# Nanobody edits against a molybdenum cofactor cytidylyltransferase

Target, from an Acidobacteriota bacterium: MKRVAGLILAAGKSERMGSPKPLLRIYGRTFLEHIASEAQQSNLTEVKIVLGFRAELILERLPQLRQYVIINPKYEKGQLSSLISGLKTLEGASLDGVMPFLVDHPFVNRQLINQLVDSFSNHDNPIVTPTYRKKRGHPLIFGDELFPELLNAPVDQGAQVVVRKYQDKILHVETDEAGILLDIDTPKAYQEYVLNRRTLNGD

Starting nanobody (VHH): QVQLVESGGGLVQSGDSLRLSCTASGRDISFFFMGWYRQAPGKRRELVADIIPGLGPDYADSVKGRFTISRDNTKDTVYLQMNSLKPEDTAVYYCNALDVFEKQQYWGKGTQVTVSS

Predicted starting complex, target first:
């Protein structure tokens, strides 16, 4: 089994309904708690959380996560800066890959994570992505051969520059998980209907 | 437009099992947040269980451990397996589908479940 670390990218300056995205809730858990719980109960070798914007508030609300947290004070440079910050803390861990999680994609579970890690372990592809009905989603795995390229990528262009460069070498893992295509920024009604689902009780 | 049709209700005795089905037509519901609600006479409609793509199912405390929600996206169908039924589970059970992209909620007409002592 290849050694893959999870990096939960939760440092960005993003709020919805007066709260940072990592603290938005579904089923009585915050997005950050849910993603961390599923990742920690998966076949990932280890899990780190990259915080930045309002990190103190997030850690006050979720003190049990403190031991997994890396602070990126330069989070305003973009999401790739947070990925780089996380990768640098993992140097010397003898990792075969990294699975970044985007906090605005909380629709993940340990079965999906394990399926991706298993597929990555059985193939030589430098990038693994899940698909649902042939549509590519999140999260993905970057192989360790791409770490130098990620570390040196222009932070203002993001990790997509690396993904596009290697698009012909992506292993697509077909799944039954429609959630890989969802995020909270896409469905306008999500925050009104899901966060207050009890109030949708036919009234 | 989505139409939801529930089936599988009936009259059973305490301790029995039932399996409810909710089949959708009109659109692909694989991205929808699906749920089961129930309403007993004189009571408010309450959430029983729901299932969101990519997340595990969630249950009301009163049914946790006895009921299981599942979905089959190839058949556009959601199921509610109800084990160890109690008289307190007597209600009309409604299927609910939430299209979060179109901000649209759909309800079925309901199926009666009656549990006798």
């Amino acid at each position: 089994m290849k050694r893959v670390a999870g990096l939960i990218l939760a440092a960005g300056k993003s709020e919805r309904m007066g709260s940072p995205k990592p603290l938005l809730r579904i089923y009585g858990r915050t997005f950050l708690e849910h993603i961390a719980s599923e990742a920690q109960q998966s076949n990932l070798t280890e899990v780190k959380i990259v915080l930045g914007f309002r990190a103190e508030l997030i850690l006050e609300r979720l003190p049990q996560l403190r031991q997994y947290v890396i602070i990126n004070p330069k989070y305003e440079k973009g999401q790739l800066s947070s990925l780089i910050s996380g990768l640098k803390t993992l140097e010397g861990a003898s990792l075969d890959g990294v699975m970044p999680f985007l906090v605005d994609h909380p629709f993940v579970n340990r079965q999906l994570i394990n399926q991706l890690v298993d597929s990555f372990s059985n193939h030589d592809n430098p990038i693994v992505t899940p698909t649902y009905r042939k549509k590519r989603g999140h999260p993905l795995i970057f192989g360790d051969e791409l770490f130098p390229e990620l570390l040196n990528a222009p932070v203002d262009q993001g990790a997509q520059v690396v993904v596009r460069k290697y698009q012909d070498k992506i292993l697509h893992v077909e799944t039954d998980e429609a959630g890989i295509l969802l995020d909270i920024d896409t469905p306008k009604a999500y925050q009104e209907y899901v966060l207050n689902r009890r109030t949708l009780n036919g009234d | 437009q989505v139409q939801l049709v529930e089936s599988g209700g009936g009259l059973v005795q305490s301790g029995d099992s039932l399996r409810l089905s909710c089949t959708a037509s009109g659109r692909d519901i694989s991205f929808f947040f699906m749920g089961w609600y129930r309403q007993a006479p004189g009571k408010r409609r309450e959430l029983v269980a729901d299932i969101i793509p990519g997340l595990g199912p969630d249950y009301a405390d009163s049914v946790k451990g006895r009921f299981t929600i599942s979905r089959d996206n190839t058949k556009d169908t959601v199921y509610l397996q109800m084990n160890s039924l109690k008289p307190e589970d007597t209600a009309v059970y409604y299927c609910n589908a939430l299209d979060v992209f179109e901000k649209q909620q759909y309800w079925g007409k309901g199926t009666q479940v009656t549990v006798s002592s």

Residues are numbered sequentially along each chain, not by an antibody scheme. All structures and binding effects here are computed, and none has been measured.

The site combines target loops with nearby helices. In the starting model, the nanobody's CDR1 lies by target Y132 and R133 and reaches toward A178, L181 and L182. CDR2 covers target I26, Y27, H34, F107 and N109, while CDR3 and the framework meet the target's C-terminal region. Every edit is in the nanobody. Each mutant is built on and compared with the reference, the best design up to that point.

## G54P

G54P, in CDR2, is predicted to weaken binding. The glycine's backbone hydrogen-bonds to target N109, whereas the mutant cannot be placed reliably on the target. Proline restricts the backbone, which may be costly in this version of the nanobody, but there are no dependable new contacts to check that against. The starting design remains the reference.

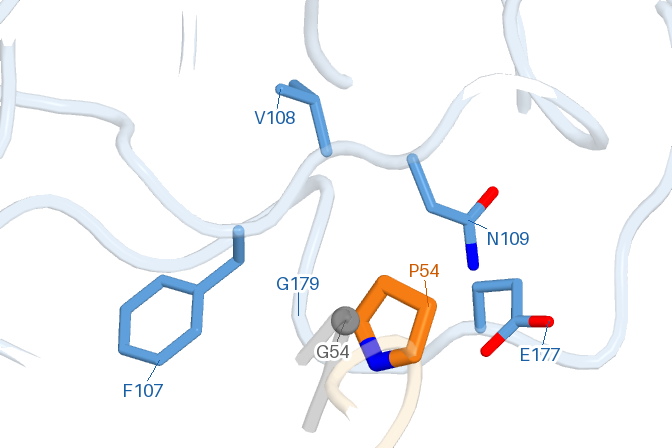
G54P near target F107, V108 and N109, with the old residue in gray, the new one in orange and target residues in blue. Each close-up shows one of several predicted models, with close polar atoms joined by dashes; the text goes by what most predictions agree on, which may be fewer bonds.

## G54V

A branched side chain at the same position, G54V, is also predicted to be deleterious. Again the model settles on no trustworthy binding mode, so the fate of the bond to target N109 is unknown. The loop as it stands may need glycine's flexibility or small size, and G54 stays.

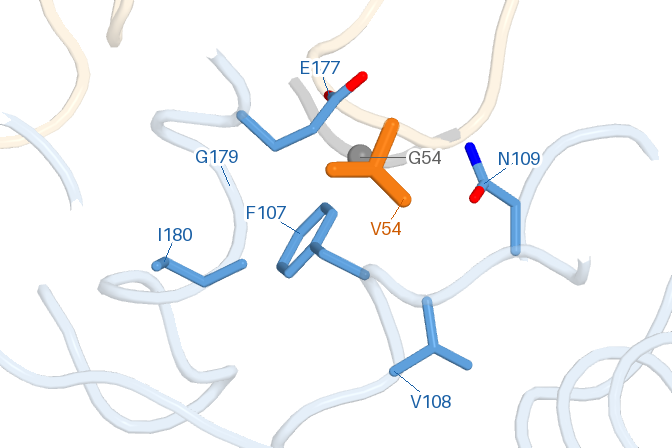
G54V beside target F107, V108, N109 and I180.

## Q105N

Q105N shortens a CDR3 side chain and is predicted to strengthen binding. The glutamine only grazes target L200, while the asparagine hydrogen-bonds to target N196. Elsewhere, nanobody D58 gains a salt bridge with target R197, and nanobody K103 leaves target A189. The shorter amide may be better placed for a polar partner, though the wider rearrangement could matter as much. This mutant becomes the reference.

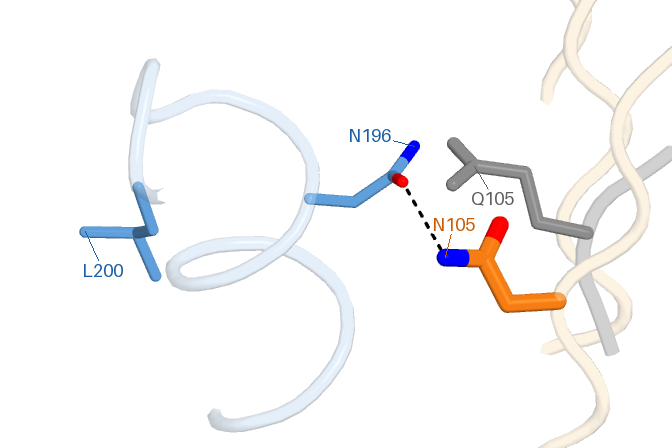
Q105N with target N196 and L200.

## F31G+G54P

Together, F31G in CDR1 and G54P in CDR2 are predicted to be beneficial. F31 lies against target Y132, A178, L181 and L182; glycine gives up that packing and makes a backbone hydrogen bond to Y132. P54 keeps the backbone bond to target N109 and settles its ring against F107, V108 and N109. Nanobody F33 also gains contact with target L182 and R197.

G54P was unfavorable on the starting design, so its effect seems to depend on its surroundings. Removing the large F31 ring may let the loops seat differently, but Q105N is now present too, and neither new edit can take sole credit. Both are carried forward.

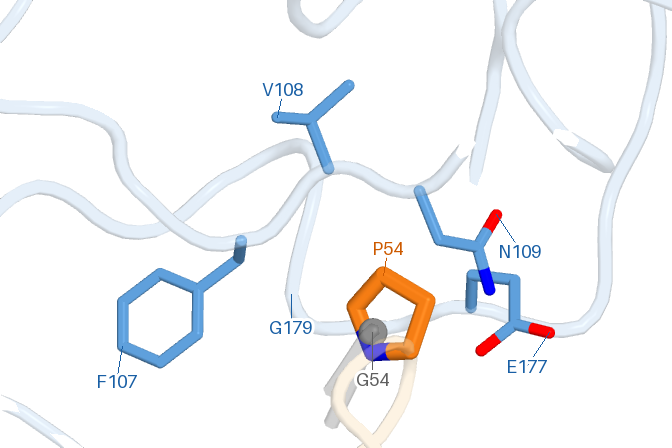
The G54P edit of F31G+G54P, with target F107, V108, N109, E177 and G179.

## D28T

Binding is predicted to weaken with D28T, in CDR1. The aspartate forms a salt bridge with target R133, while the shorter-reaching, uncharged threonine finds no lasting partner. Nanobody D99 pairs with R133 instead, which apparently does not make up for the change. A negative charge seems useful at position 28, and the reference keeps it.

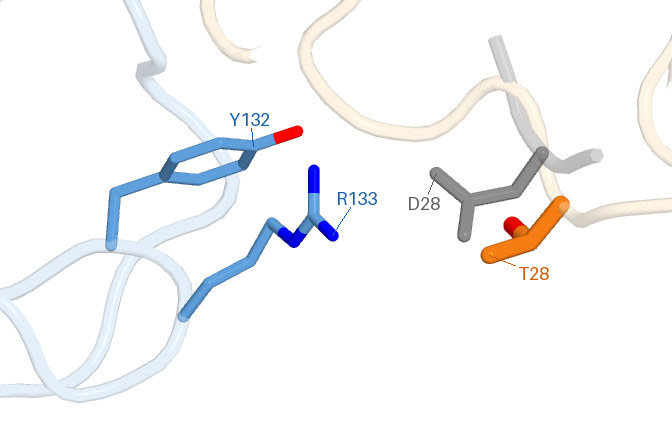
D28T next to target Y132 and R133.

## S30I

S30I, also in CDR1, is predicted to be strongly deleterious. The serine rests against target Y132 and hydrogen-bonds to it. Isoleucine bonds to Y132 only through its backbone and presses against the acidic target D176. The salt bridge from nanobody D28 to target R133 disappears, as does the hydrogen bond from nanobody N73 to D176. A bulky hydrophobic group probably disturbs this polar corner, and the edit is dropped.

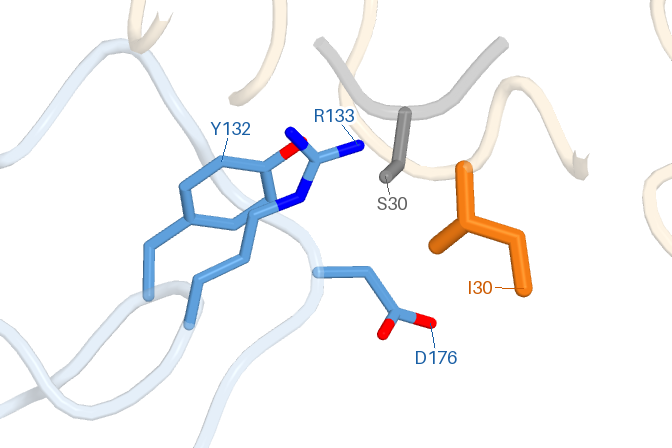
S30I among target Y132, R133 and D176.

## G31N

G31N is predicted to weaken binding sharply. The reference glycine bonds to target Y132 through its backbone, and with asparagine no credible complex emerges. The current arrangement may leave little room here, or need a backbone shape that glycine adopts easily. Phenylalanine fits at this position in the earlier designs, so any such limit depends on context. G31 is retained.

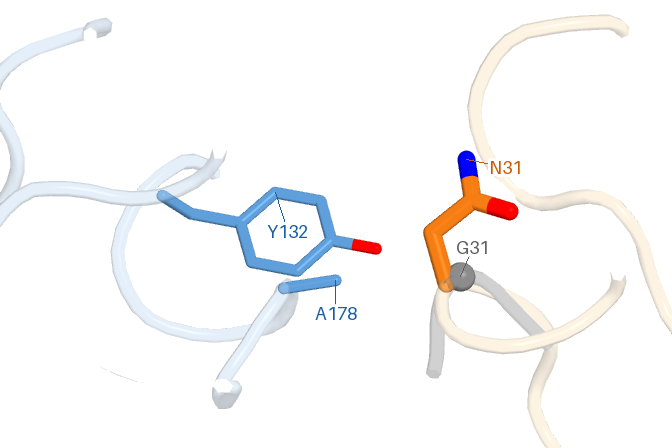
G31N near target Y132 and A178.

## P57T

The CDR2 edit P57T is predicted to be beneficial. Both residues merely brush target Y27, so direct contacts do not explain the gain. Nearby, nanobody P54 picks up target G179, while nanobody I52 loses a backbone bond to target Y27. Releasing proline's constraint may help the loop adjust. The mutant takes over as the reference.

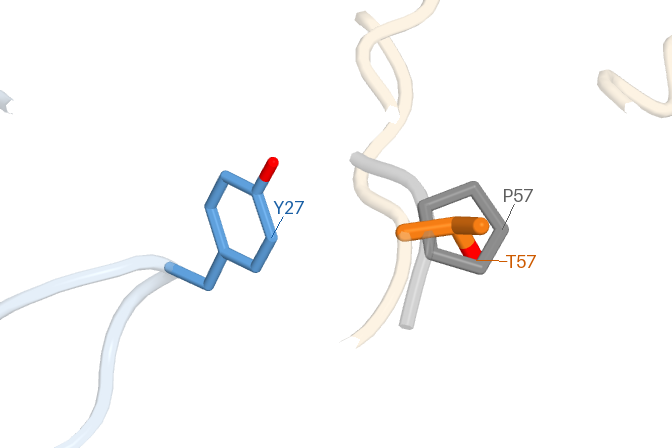
P57T beside target Y27.

## S30A+V100I

The pair S30A in CDR1 and V100I in CDR3 is predicted to be neutral. Alanine keeps serine's packing against target Y132 and D176 but loses the hydrogen bond, and nanobody G31 also loses its bond to Y132. Isoleucine preserves valine's contact with target L182 and backbone bond to Y193, and additionally reaches A178.

The edits may each be harmless, or may offset one another. Set beside S30I, the result suggests that small size matters more than the hydroxyl at position 30. Neither edit is kept.

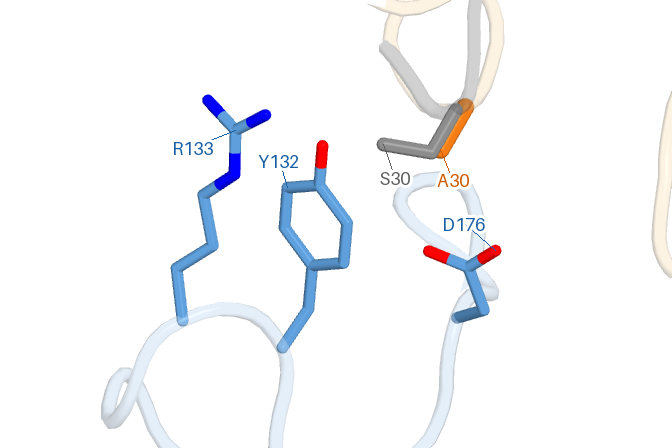
The S30A edit of S30A+V100I, with target Y132, R133 and D176.

## T57L

A large loss of binding is predicted for T57L. The threonine has only glancing contact with target Y27, and the leucine mutant has no well-defined placement, so contacts offer no explanation. Leucine is larger than either proline or threonine and may disturb the shape of CDR2. T57 stays.

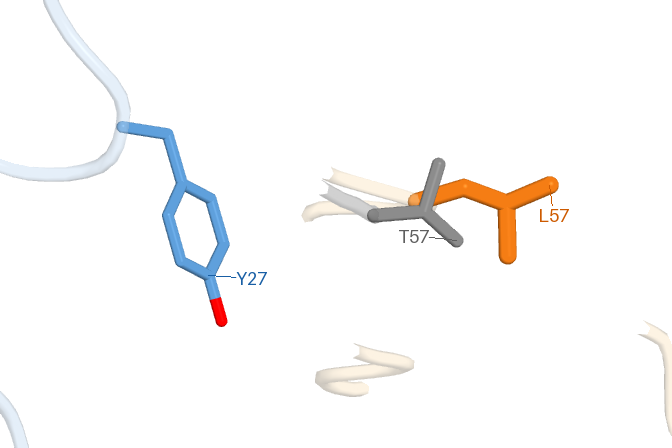
T57L alongside target Y27.

## V100P

V100P, in CDR3, is predicted to leave binding about the same. Like valine, proline touches target L182 and makes a backbone hydrogen bond to Y193. Since proline has no amide hydrogen, that bond presumably uses its carbonyl. In CDR1, side-chain interactions of nanobody D28 and S30 give way to backbone bonds with target R133 and Y132. Position 100 seems to accept various modest hydrophobic residues, and the reference is unchanged.

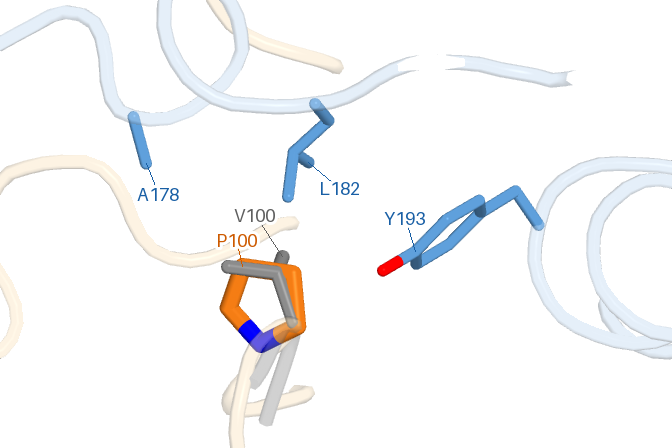
V100P with target A178, L182 and Y193.

## F33L

Replacing a CDR1 aromatic through F33L is predicted to be highly deleterious. The phenylalanine spans target F107, L182 and Y193. Leucine holds on to Y193 and touches R197, but no longer reaches F107 or L182. Hydrophobicity alone looks insufficient: the broad, flat ring is probably needed to join these parts of the target. The reference keeps F33.

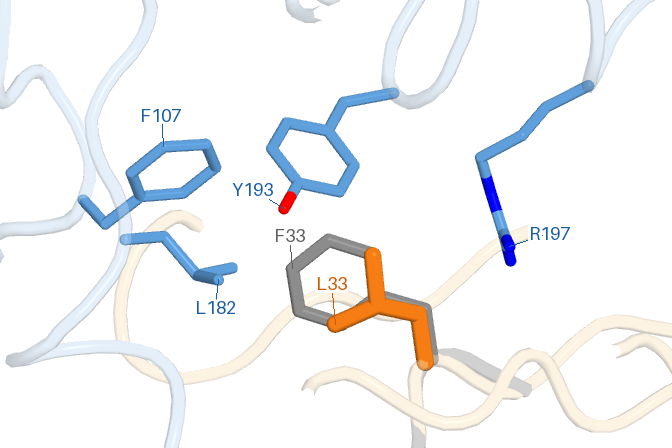
F33L among target F107, L182, Y193 and R197.

## P54G+D58K

P54G+D58K, both in CDR2, is predicted to weaken binding greatly. Proline sits against target F107, V108 and G179 and bonds to N109 through its backbone, whereas the restored glycine only skims the surface. D58, by now paired with target R198, becomes a lysine that still touches Y27 but cannot form that salt bridge. Lost packing and a positive charge near the target's arginines are both plausible causes, and this mutant cannot separate them. Both edits are discarded.

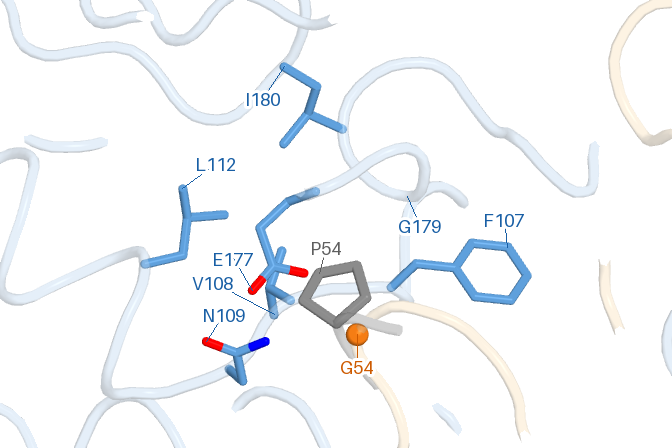
The P54G edit of P54G+D58K, with target F107, V108, N109, E177 and G179.

## G56R

G56R, in CDR2, is predicted to be severely deleterious. The glycine scarcely meets target Y27, and the arginine mutant yields no reliable complex from which to read contacts. Glycine may be supporting a turn in the loop, or there may be no room for a long, charged side chain. G56 remains.

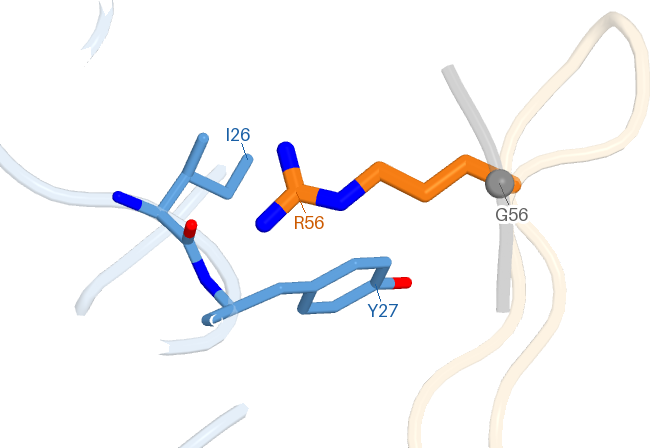
G56R laid onto the reference's pose, near target I26 and Y27.

## D58E

D58E preserves the charge and is predicted to weaken binding. Glutamate still lies against target Y27, but the aspartate's salt bridge to target R198 is gone. The extra methylene probably carries the carboxylate out of position. Lysine loses the same bridge, so both length and charge appear to matter, and D58 is kept.

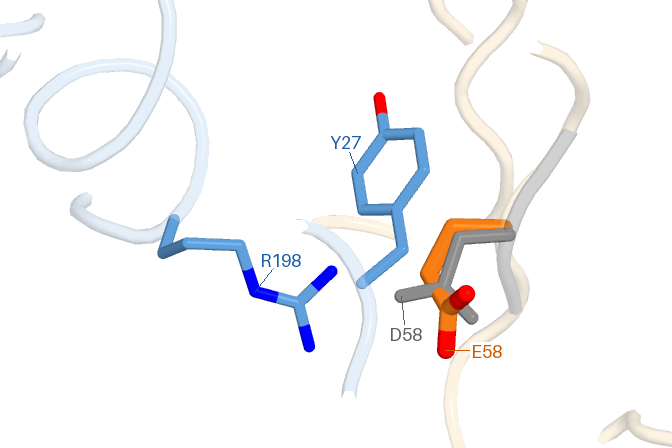
D58E with target Y27 and R198.

## L55I

Stronger binding is predicted for L55I, in CDR2. Leucine contacts target I26, Y27, H34, P106 and F107, and isoleucine retains all but Y27. Nanobody I52 regains its backbone bond to target Y27, and both I52 and nanobody F33 now lie against target R197. Branching closer to the backbone may fill this largely hydrophobic patch while letting neighboring residues seat better. This mutant becomes the reference.

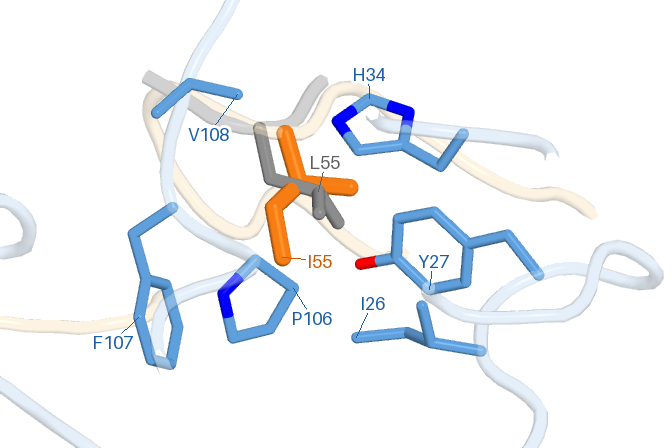
L55I among target I26, Y27, H34, P106 and F107.

## The final design

The best design overall carries F31G+G54P+L55I+P57T+Q105N: QVQLVESGGGLVQSGDSLRLSCTASGRDISGFFMGWYRQAPGKRRELVADIIPPIGTDYADSVKGRFTISRDNTKDTVYLQMNSLKPEDTAVYYCNALDVFEKQNYWGKGTQVTVSS

It is predicted to bind far better than the start, with a confidently modelled interface. Nanobody F101 now covers target Y132, A178, L181 and L182, the patch originally held by F31, which may explain why that ring could go. The bond from nanobody N105 to target N196 is not among the final contacts, so its lasting role is uncertain.

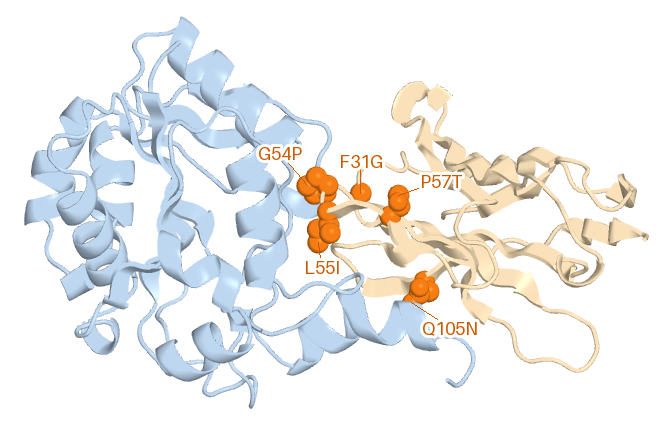
The final complex, with the target in pale blue, the nanobody in pale orange and side chains that differ from the start as orange spheres.

## What the target favors

The predictions favor a hydrophobic core around target F107 and L182. On the nanobody, that means an aromatic ring at 33, isoleucine at 55 and, alongside G31 and N105, proline at 54. Position 100 is more forgiving, accepting valine, proline or, with S30A, isoleucine.

Around this core, the target's arginines favor acidic partners: nanobody D28 for R133, and D58, in preference to glutamate, for R198. Nanobody D50 pairs with target R197 and bonds to Y27, although that position is untested, as is F101.

The predictions also favor a small residue at nanobody position 30, glycine at 31 and 56, and threonine at 57. They argue against enlarging those residues, shrinking the ring at 33 or removing the acidic partners. Position 54 shows that such preferences can depend on the rest of the design, so an edit that fares poorly alone may be worth testing in combination.